# Fitting a minibinder to a bacterial DUF4160 protein

The starting design is a 72-residue minibinder that meets its target, a bacterial DUF4160 domain-containing protein, with two helices and the loop between them.

Target sequence, possibly one domain of the protein: MPTILRIGSFRFHFYSDEGKEPAHIHVATHDGECKFWLTPIQLANNINVKPHDIREIEILVFENSKLLIEKYYEYHPNNK

Starting binder: MSDDEKIDAVFEERDRVEREFRARNGYDEYGIYYDSDDPYVREYQARLRPIYEKLYRLFERRMERKKAEELS

Backbone model:
Amino acid sequence: MPTILRIGSFRFHFYSDEGKEPAHIHVATHDGECKFWLTPIQLANNINVKPHDIREIEILVFENSKLLIEKYYEYHPNNK
Amino acid sequence: MSDDEKIDAVFEERDRVEREFRARNGYDEYGIYYDSDDPYVREYQARLRPIYEKLYRLFERRMERKKAEELS
């Protein structure tokens, strides 16, 4: 699974076997992993990521959303 | 209020909704299953949507304001 962006301890990545889901991004932390939808941006899943880290990740998702969406469709061309 | 203060207030609103929902449904602080068929999880996601729409608009305004400051 490729890492799209690494900022501090946060790893923004995709899984290779994701099916017909809307554009999204997975973010791994030291403690766990969360998932955000991108069109529109919304927290989709949170497994053990602390609230402070969620807020920080959300800021990064909003700030980088165009890049993340572009990379999502680059990695999942059949979902365009 | 500054854009950062408005964004913080919306994050506080999101956190309040989350705490209330977790308390009602017995989920721990970090282990919510947002993709569940559970009606209460689906309701929580629906409550989050307008909150994230506010965040989106506030982040866009913040970006526009910073860009205008650079041009002035």

The binder's first helix brings Phe11 and several charged side chains to a target helix bearing Arg55, Glu58 and Ile59. Its loop lies along the target's Leu43 to Asn48, and its second helix gathers Tyr52, Leu55, Tyr56 and Phe59 around the target's Phe62.

All structures and binding changes here are a model's predictions, not experimental observations. Each step makes substitutions in the binder and is compared with the working design, the best one up to that point.

## The first helix and its neighbours

Step 1 puts tryptophan in place of Phe11 and aspartate in place of Arg14, and is expected to hurt badly. Phe11 had rested against the target's Arg55, Glu58 and Ile59, while Arg14 formed a salt bridge with that glutamate. The variant has no reliable pose, so crowding by the larger ring and repulsion between acids are only possible explanations.

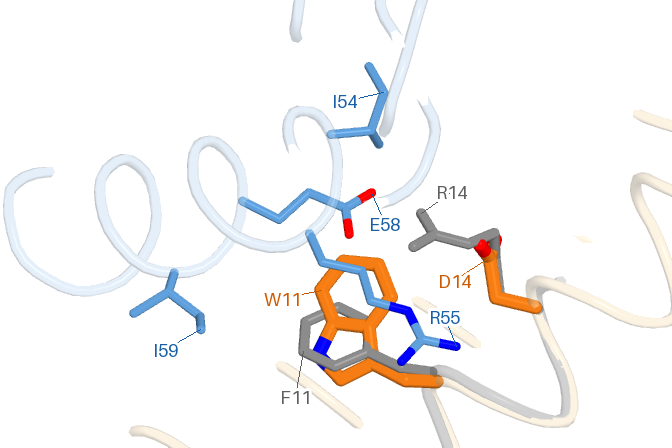
Trp11 and Asp14, overlaid on the earlier pose near the target's Arg55, Glu58 and Ile59, with old side chains gray, new ones orange and target residues blue. These views use one predicted model apiece and draw its polar contacts as dashes; the discussion ignores those that don't recur across predictions.

In step 2, aspartate in place of Tyr34 and leucine in place of Asp35 are expected to make little difference. The tyrosine's broad contact with the target's Leu43 through Asn46 shrinks to Asn45. However, Asp34 hydrogen-bonds there and takes over the salt bridge to the target's Lys35 that Leu35 cannot make, which may offset the loss. The starting design stays.

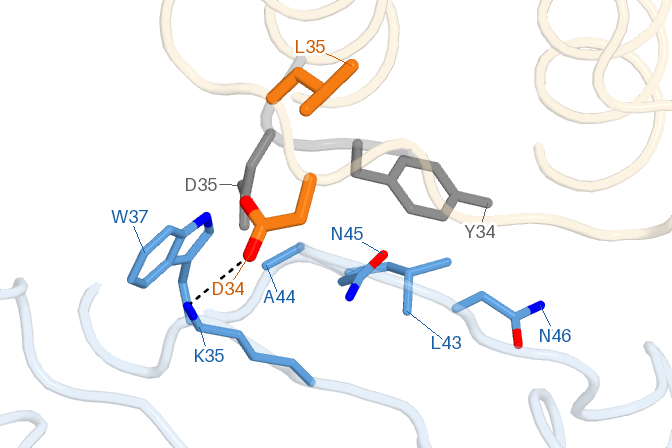
Asp34 and Leu35 beside the target's Lys35 and Leu43 through Asn46.

Step 3, with isoleucine in place of Phe11 and arginine in place of Glu12, is expected to hurt. Glu12 had paired with the target's Arg55, so the change offers a positive charge to another positive charge while also removing the neighbouring ring. Either could matter, and the model cannot place this variant with confidence.

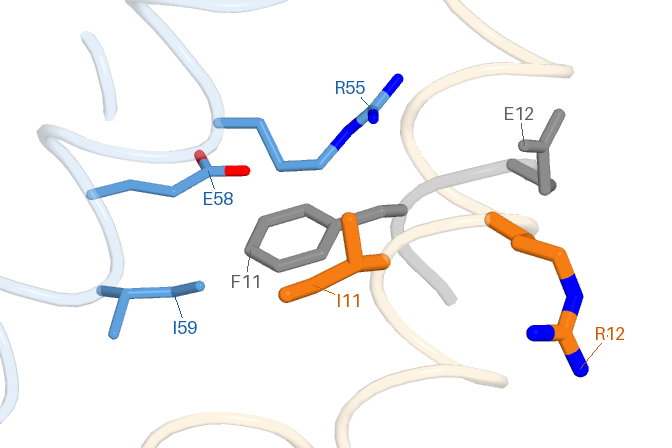
Ile11 and Arg12 with the target's Arg55, Glu58 and Ile59.

Asparagine in place of Arg14 and aspartate in place of Gln45, in step 4, are expected to hurt severely. Asparagine cannot reproduce the salt bridge to the target's Glu58, and aspartate is shorter than the glutamine that hydrogen-bonded to the target's Gln42. With no dependable pose, the cause remains open.

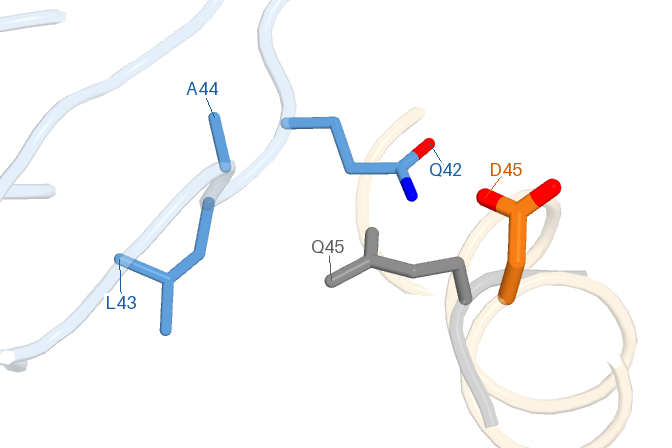
Asp45, overlaid on the earlier pose, near the target's Gln42, Leu43 and Ala44.

## Around the target's Phe62

Step 5 tries threonine in place of Ile32 and tryptophan in place of Tyr52, and predicted binding holds about level. Ile32 only grazed the target, and threonine makes no lasting contact. Trp52 still meets the target's Ile41 and Phe62 but lacks tyrosine's hydrogen bond to its Glu58. The binder shifts and finds other contacts, perhaps compensating, but the pair is not kept.

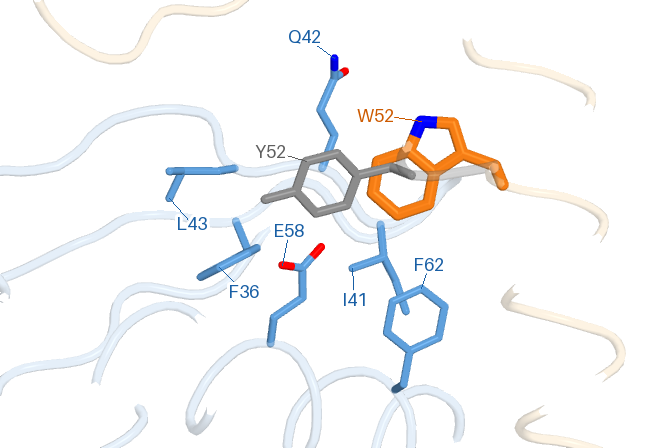
Trp52 among the target's Ile41, Gln42, Leu43, Glu58 and Phe62.

With glutamate in place of Arg14 and methionine in place of Leu55, step 6 is expected to hurt. The first reverses a charge beside the target's Glu58, and the second puts a more flexible chain where leucine lay against the target's Phe62. The pose is too uncertain to show which matters.

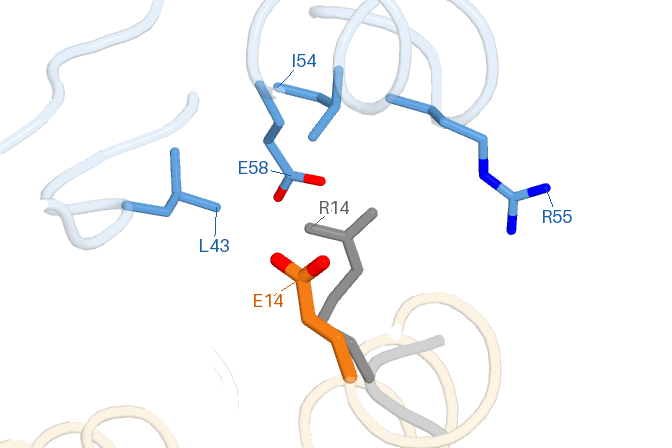
Glu14 near the target's Ile54, Arg55 and Glu58.

Step 7 introduces aspartate in place of Glu12 and glutamine in place of Tyr56, a pair expected to help. The shorter acid keeps the salt bridge to the target's Arg55, and glutamine still lies against its Phe62, so that contact does not seem to need a ring. The binder's Gln45 loses a hydrogen bond, and the contacts do not explain the gain. This becomes the working design.

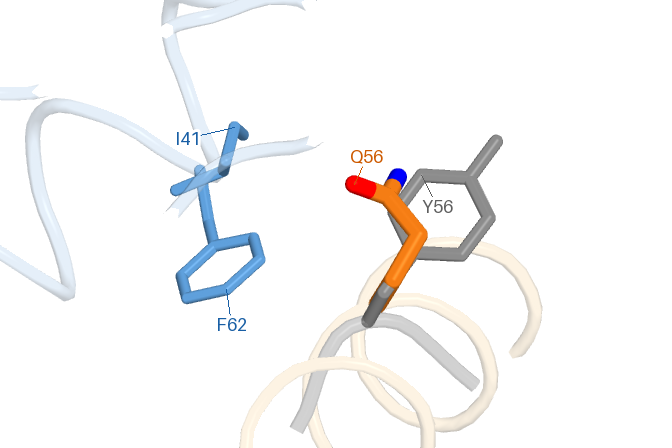
Gln56 with the target's Ile41 and Phe62.

## The loop along the target's strand

Aspartate in place of Gly31 and valine in place of Gln45 are expected to help in step 8, and both carry forward. Glycine had hardly reached the target, whereas Asp31 touches its Ile47 and hydrogen-bonds to its Asn48 backbone. Next door, the binder's Tyr30 gains a backbone hydrogen bond to the target's Asn46 and settles against its Lys50 and Pro51. Position 45 only brushes the target before and after, so a better-seated loop is the likelier explanation, though neither change is tested alone.

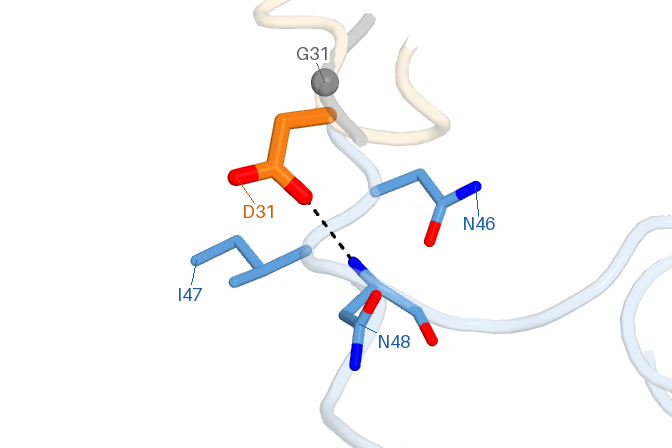
Asp31 alongside the target's Asn46, Ile47 and Asn48.

Step 9 uses asparagine in place of Asp12 and tryptophan in place of Tyr33, with no clear change expected. The salt bridge to the target's Arg55 becomes a hydrogen bond, and the ring at 33 moves from the target's Ile47 to its Asn45. These look like roughly even trades, and neither is adopted.

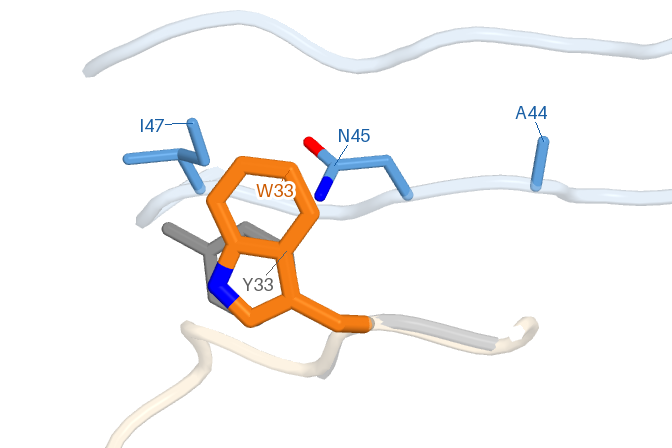
Trp33 near the target's Ala44, Asn45 and Ile47.

Valine in place of Ile32 and lysine in place of Arg49 make step 10, which is also expected to be neutral. Position 32 holds the target's Asn46 through a hydrogen bond between backbones, which valine preserves. Lysine, like the arginine before it, only skims the target's Gln42. The working design stands.

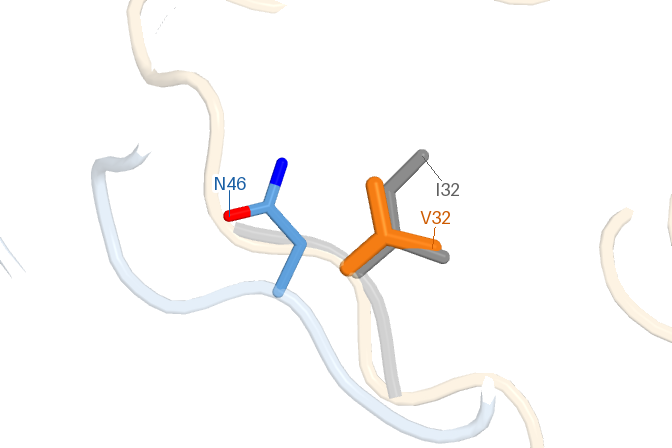
Val32 next to the target's Asn46.

## The charged patch and the loop

Step 11 returns to glutamate in place of Arg14, now with alanine in place of Arg62, and is expected to leave binding much as it is. Glu14 sits unfavorably near the target's Glu58 but pairs with its Arg55, which loses the binder's Asp12 as a partner. Ala62 gives up a salt bridge to the target's Glu63, where the binder's Met63 now makes contact. An acid at 14 can therefore be tolerated, though this pair is set aside.

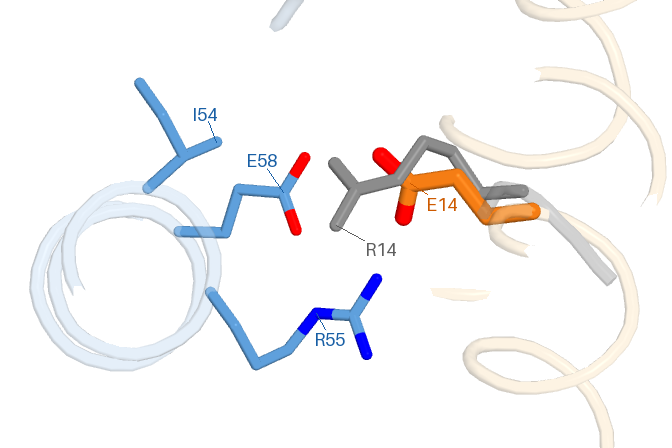
Glu14 with the target's Ile54, Arg55 and Glu58.

For step 12, glutamine in place of Tyr34 and serine in place of Tyr52 are expected to hurt. Gln34 leaves the target's Leu43 and Ala44 for its Trp37. Ser52 hydrogen-bonds to the target's Ile41 backbone but gives up the tyrosine's contacts with its Gln42, Glu58 and Phe62. The pose shifts and the loop loses further contacts, suggesting that the rings together help position the binder.

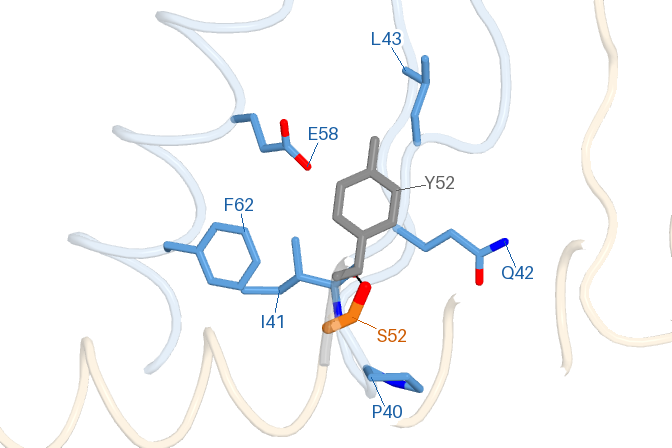
Ser52 with the target's Pro40 through Leu43, Glu58 and Phe62.

Step 13 brings lysine in place of Arg14 and methionine in place of Asn25. It is expected to help, and becomes the working design. Lysine keeps the salt bridge to the target's Glu58 without arginine's close approach to the positive Arg55 nearby. Less repulsion is a plausible reason, since position 25 has no stable target contact either way, but contacts also rearrange elsewhere and methionine could act indirectly.

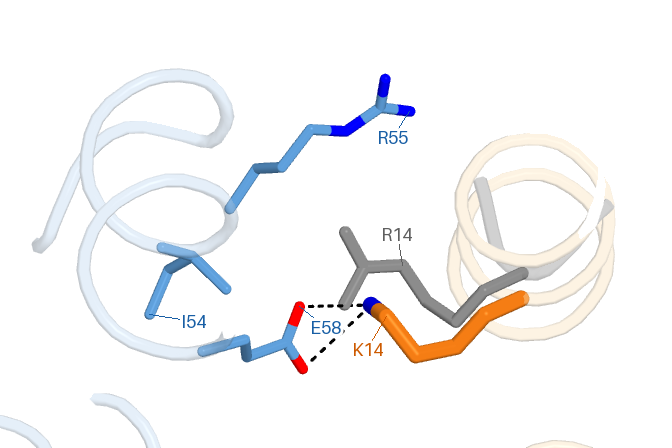
Lys14 beside the target's Ile54, Arg55 and Glu58.

In step 14, alanine in place of both Ile32 and Glu64 is expected to help, and both are retained. Ala32 sheds the isoleucine's packing against the target's Asn45 and Asn46 while keeping the backbone hydrogen bond to the latter. Position 64 stays clear of the target. Bulk at 32 appears dispensable, but the contacts offer no clear reason for the improvement.

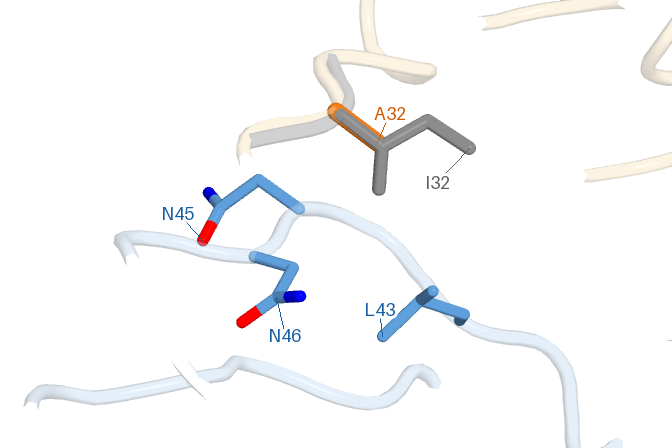
Ala32 near the target's Leu43, Asn45 and Asn46.

## Loop side chains and the second helix

Tyrosine in place of Asp31 and methionine in place of Tyr34, in step 15, are expected to hurt. Tyr31 leans on the target's Asn48 but loses the hydrogen bond to its backbone. Met34 touches the target's Ala44 yet gives up both the backbone bond there and the contact with its Leu43. Packing seems a poor replacement for these bonds, and the binder's Asp12 also loses its salt bridge.

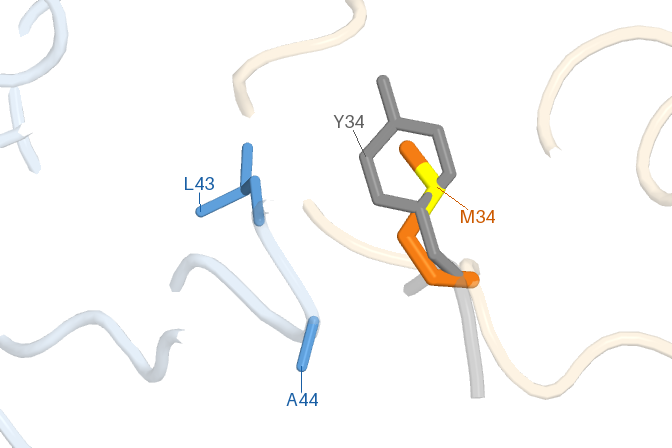
Met34 by the target's Leu43 and Ala44.

Step 16, aspartate in place of Tyr30 with leucine in place of Tyr34, is expected to hurt as well. Asp30 gains a salt bridge to the target's Lys50 but stops packing on its Asn48, while Leu34 preserves the tyrosine's contacts. Farther off, the binder's Asp12 and Arg49 lose polar links, and its Lys14 approaches the target's Arg55. The new charge pair apparently cannot offset these changes.

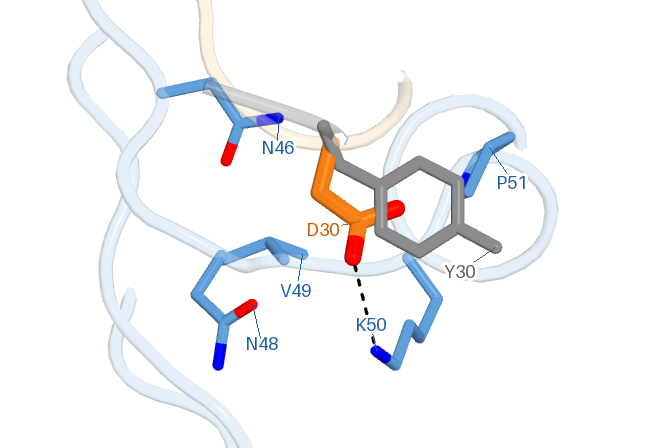
Asp30 with the target's Asn46 and Asn48 through Pro51.

Leucine in place of Asp31 and glutamate in place of Leu55 are expected to hurt greatly in step 17. Leu31 cannot make the side-chain hydrogen bond to the target's Asn48 backbone, and the binder's Tyr30 loses part of its hold. Glu55 still touches the target's Phe62 but brings negative charge close to its Glu58. A loosened loop and charge repulsion may both contribute.

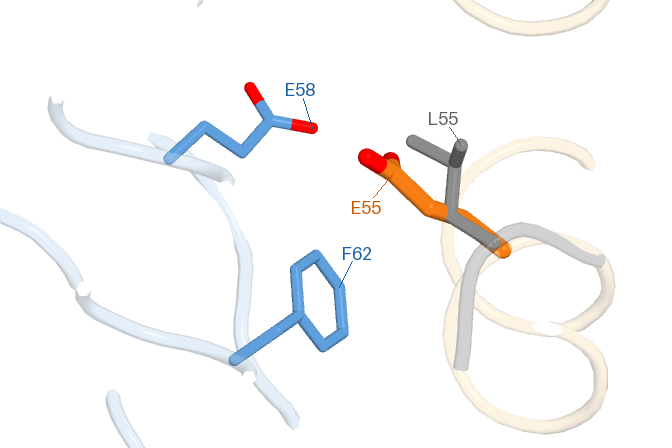
Glu55 near the target's Glu58 and Phe62.

## What this target wants

The best design comes from step 14 and carries the substitutions of steps 7, 8, 13 and 14. It is predicted to bind far better than the start, with a confidently modelled interface.

Final binder: MSDDEKIDAVFDEKDRVEREFRARMGYDEYDAYYDSDDPYVREYVARLRPIYEKLQRLFERRMARKKAEELS

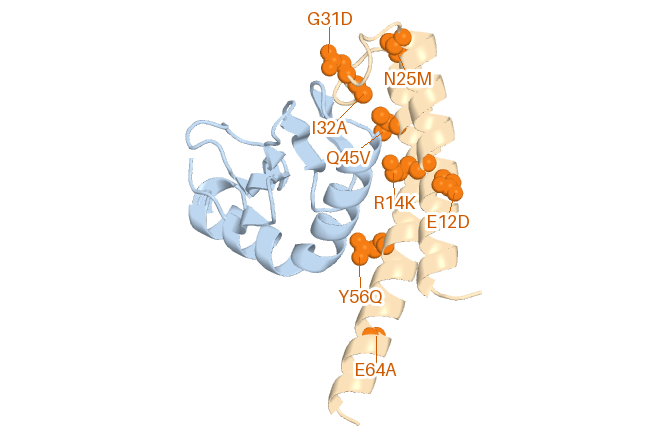
The final complex, with the target pale blue, the binder pale orange and side chains that differ from the start as orange spheres.

Because substitutions came in pairs, advice on single positions is inference. On the binder's first helix, the predictions favor phenylalanine at 11, acids at 12 and 15 facing the target's Arg55, and lysine at 14 facing its Glu58.

In the loop, they favor backbone pairing with the target's Ala44 and Asn46, supported by tyrosines at 30 and 34, a hydrogen-bonding aspartate at 31 and a small residue at 32. On the second helix, they favor a large aromatic at 52, with Leu55 and Phe59 providing hydrophobic contact with the target's Phe62. Position 56 can be polar.

The predictions argue against a positive charge at 12, bulky hydrophobic residues at 31, a tiny side chain at 52, and an acid at 55 beside the target's Glu58.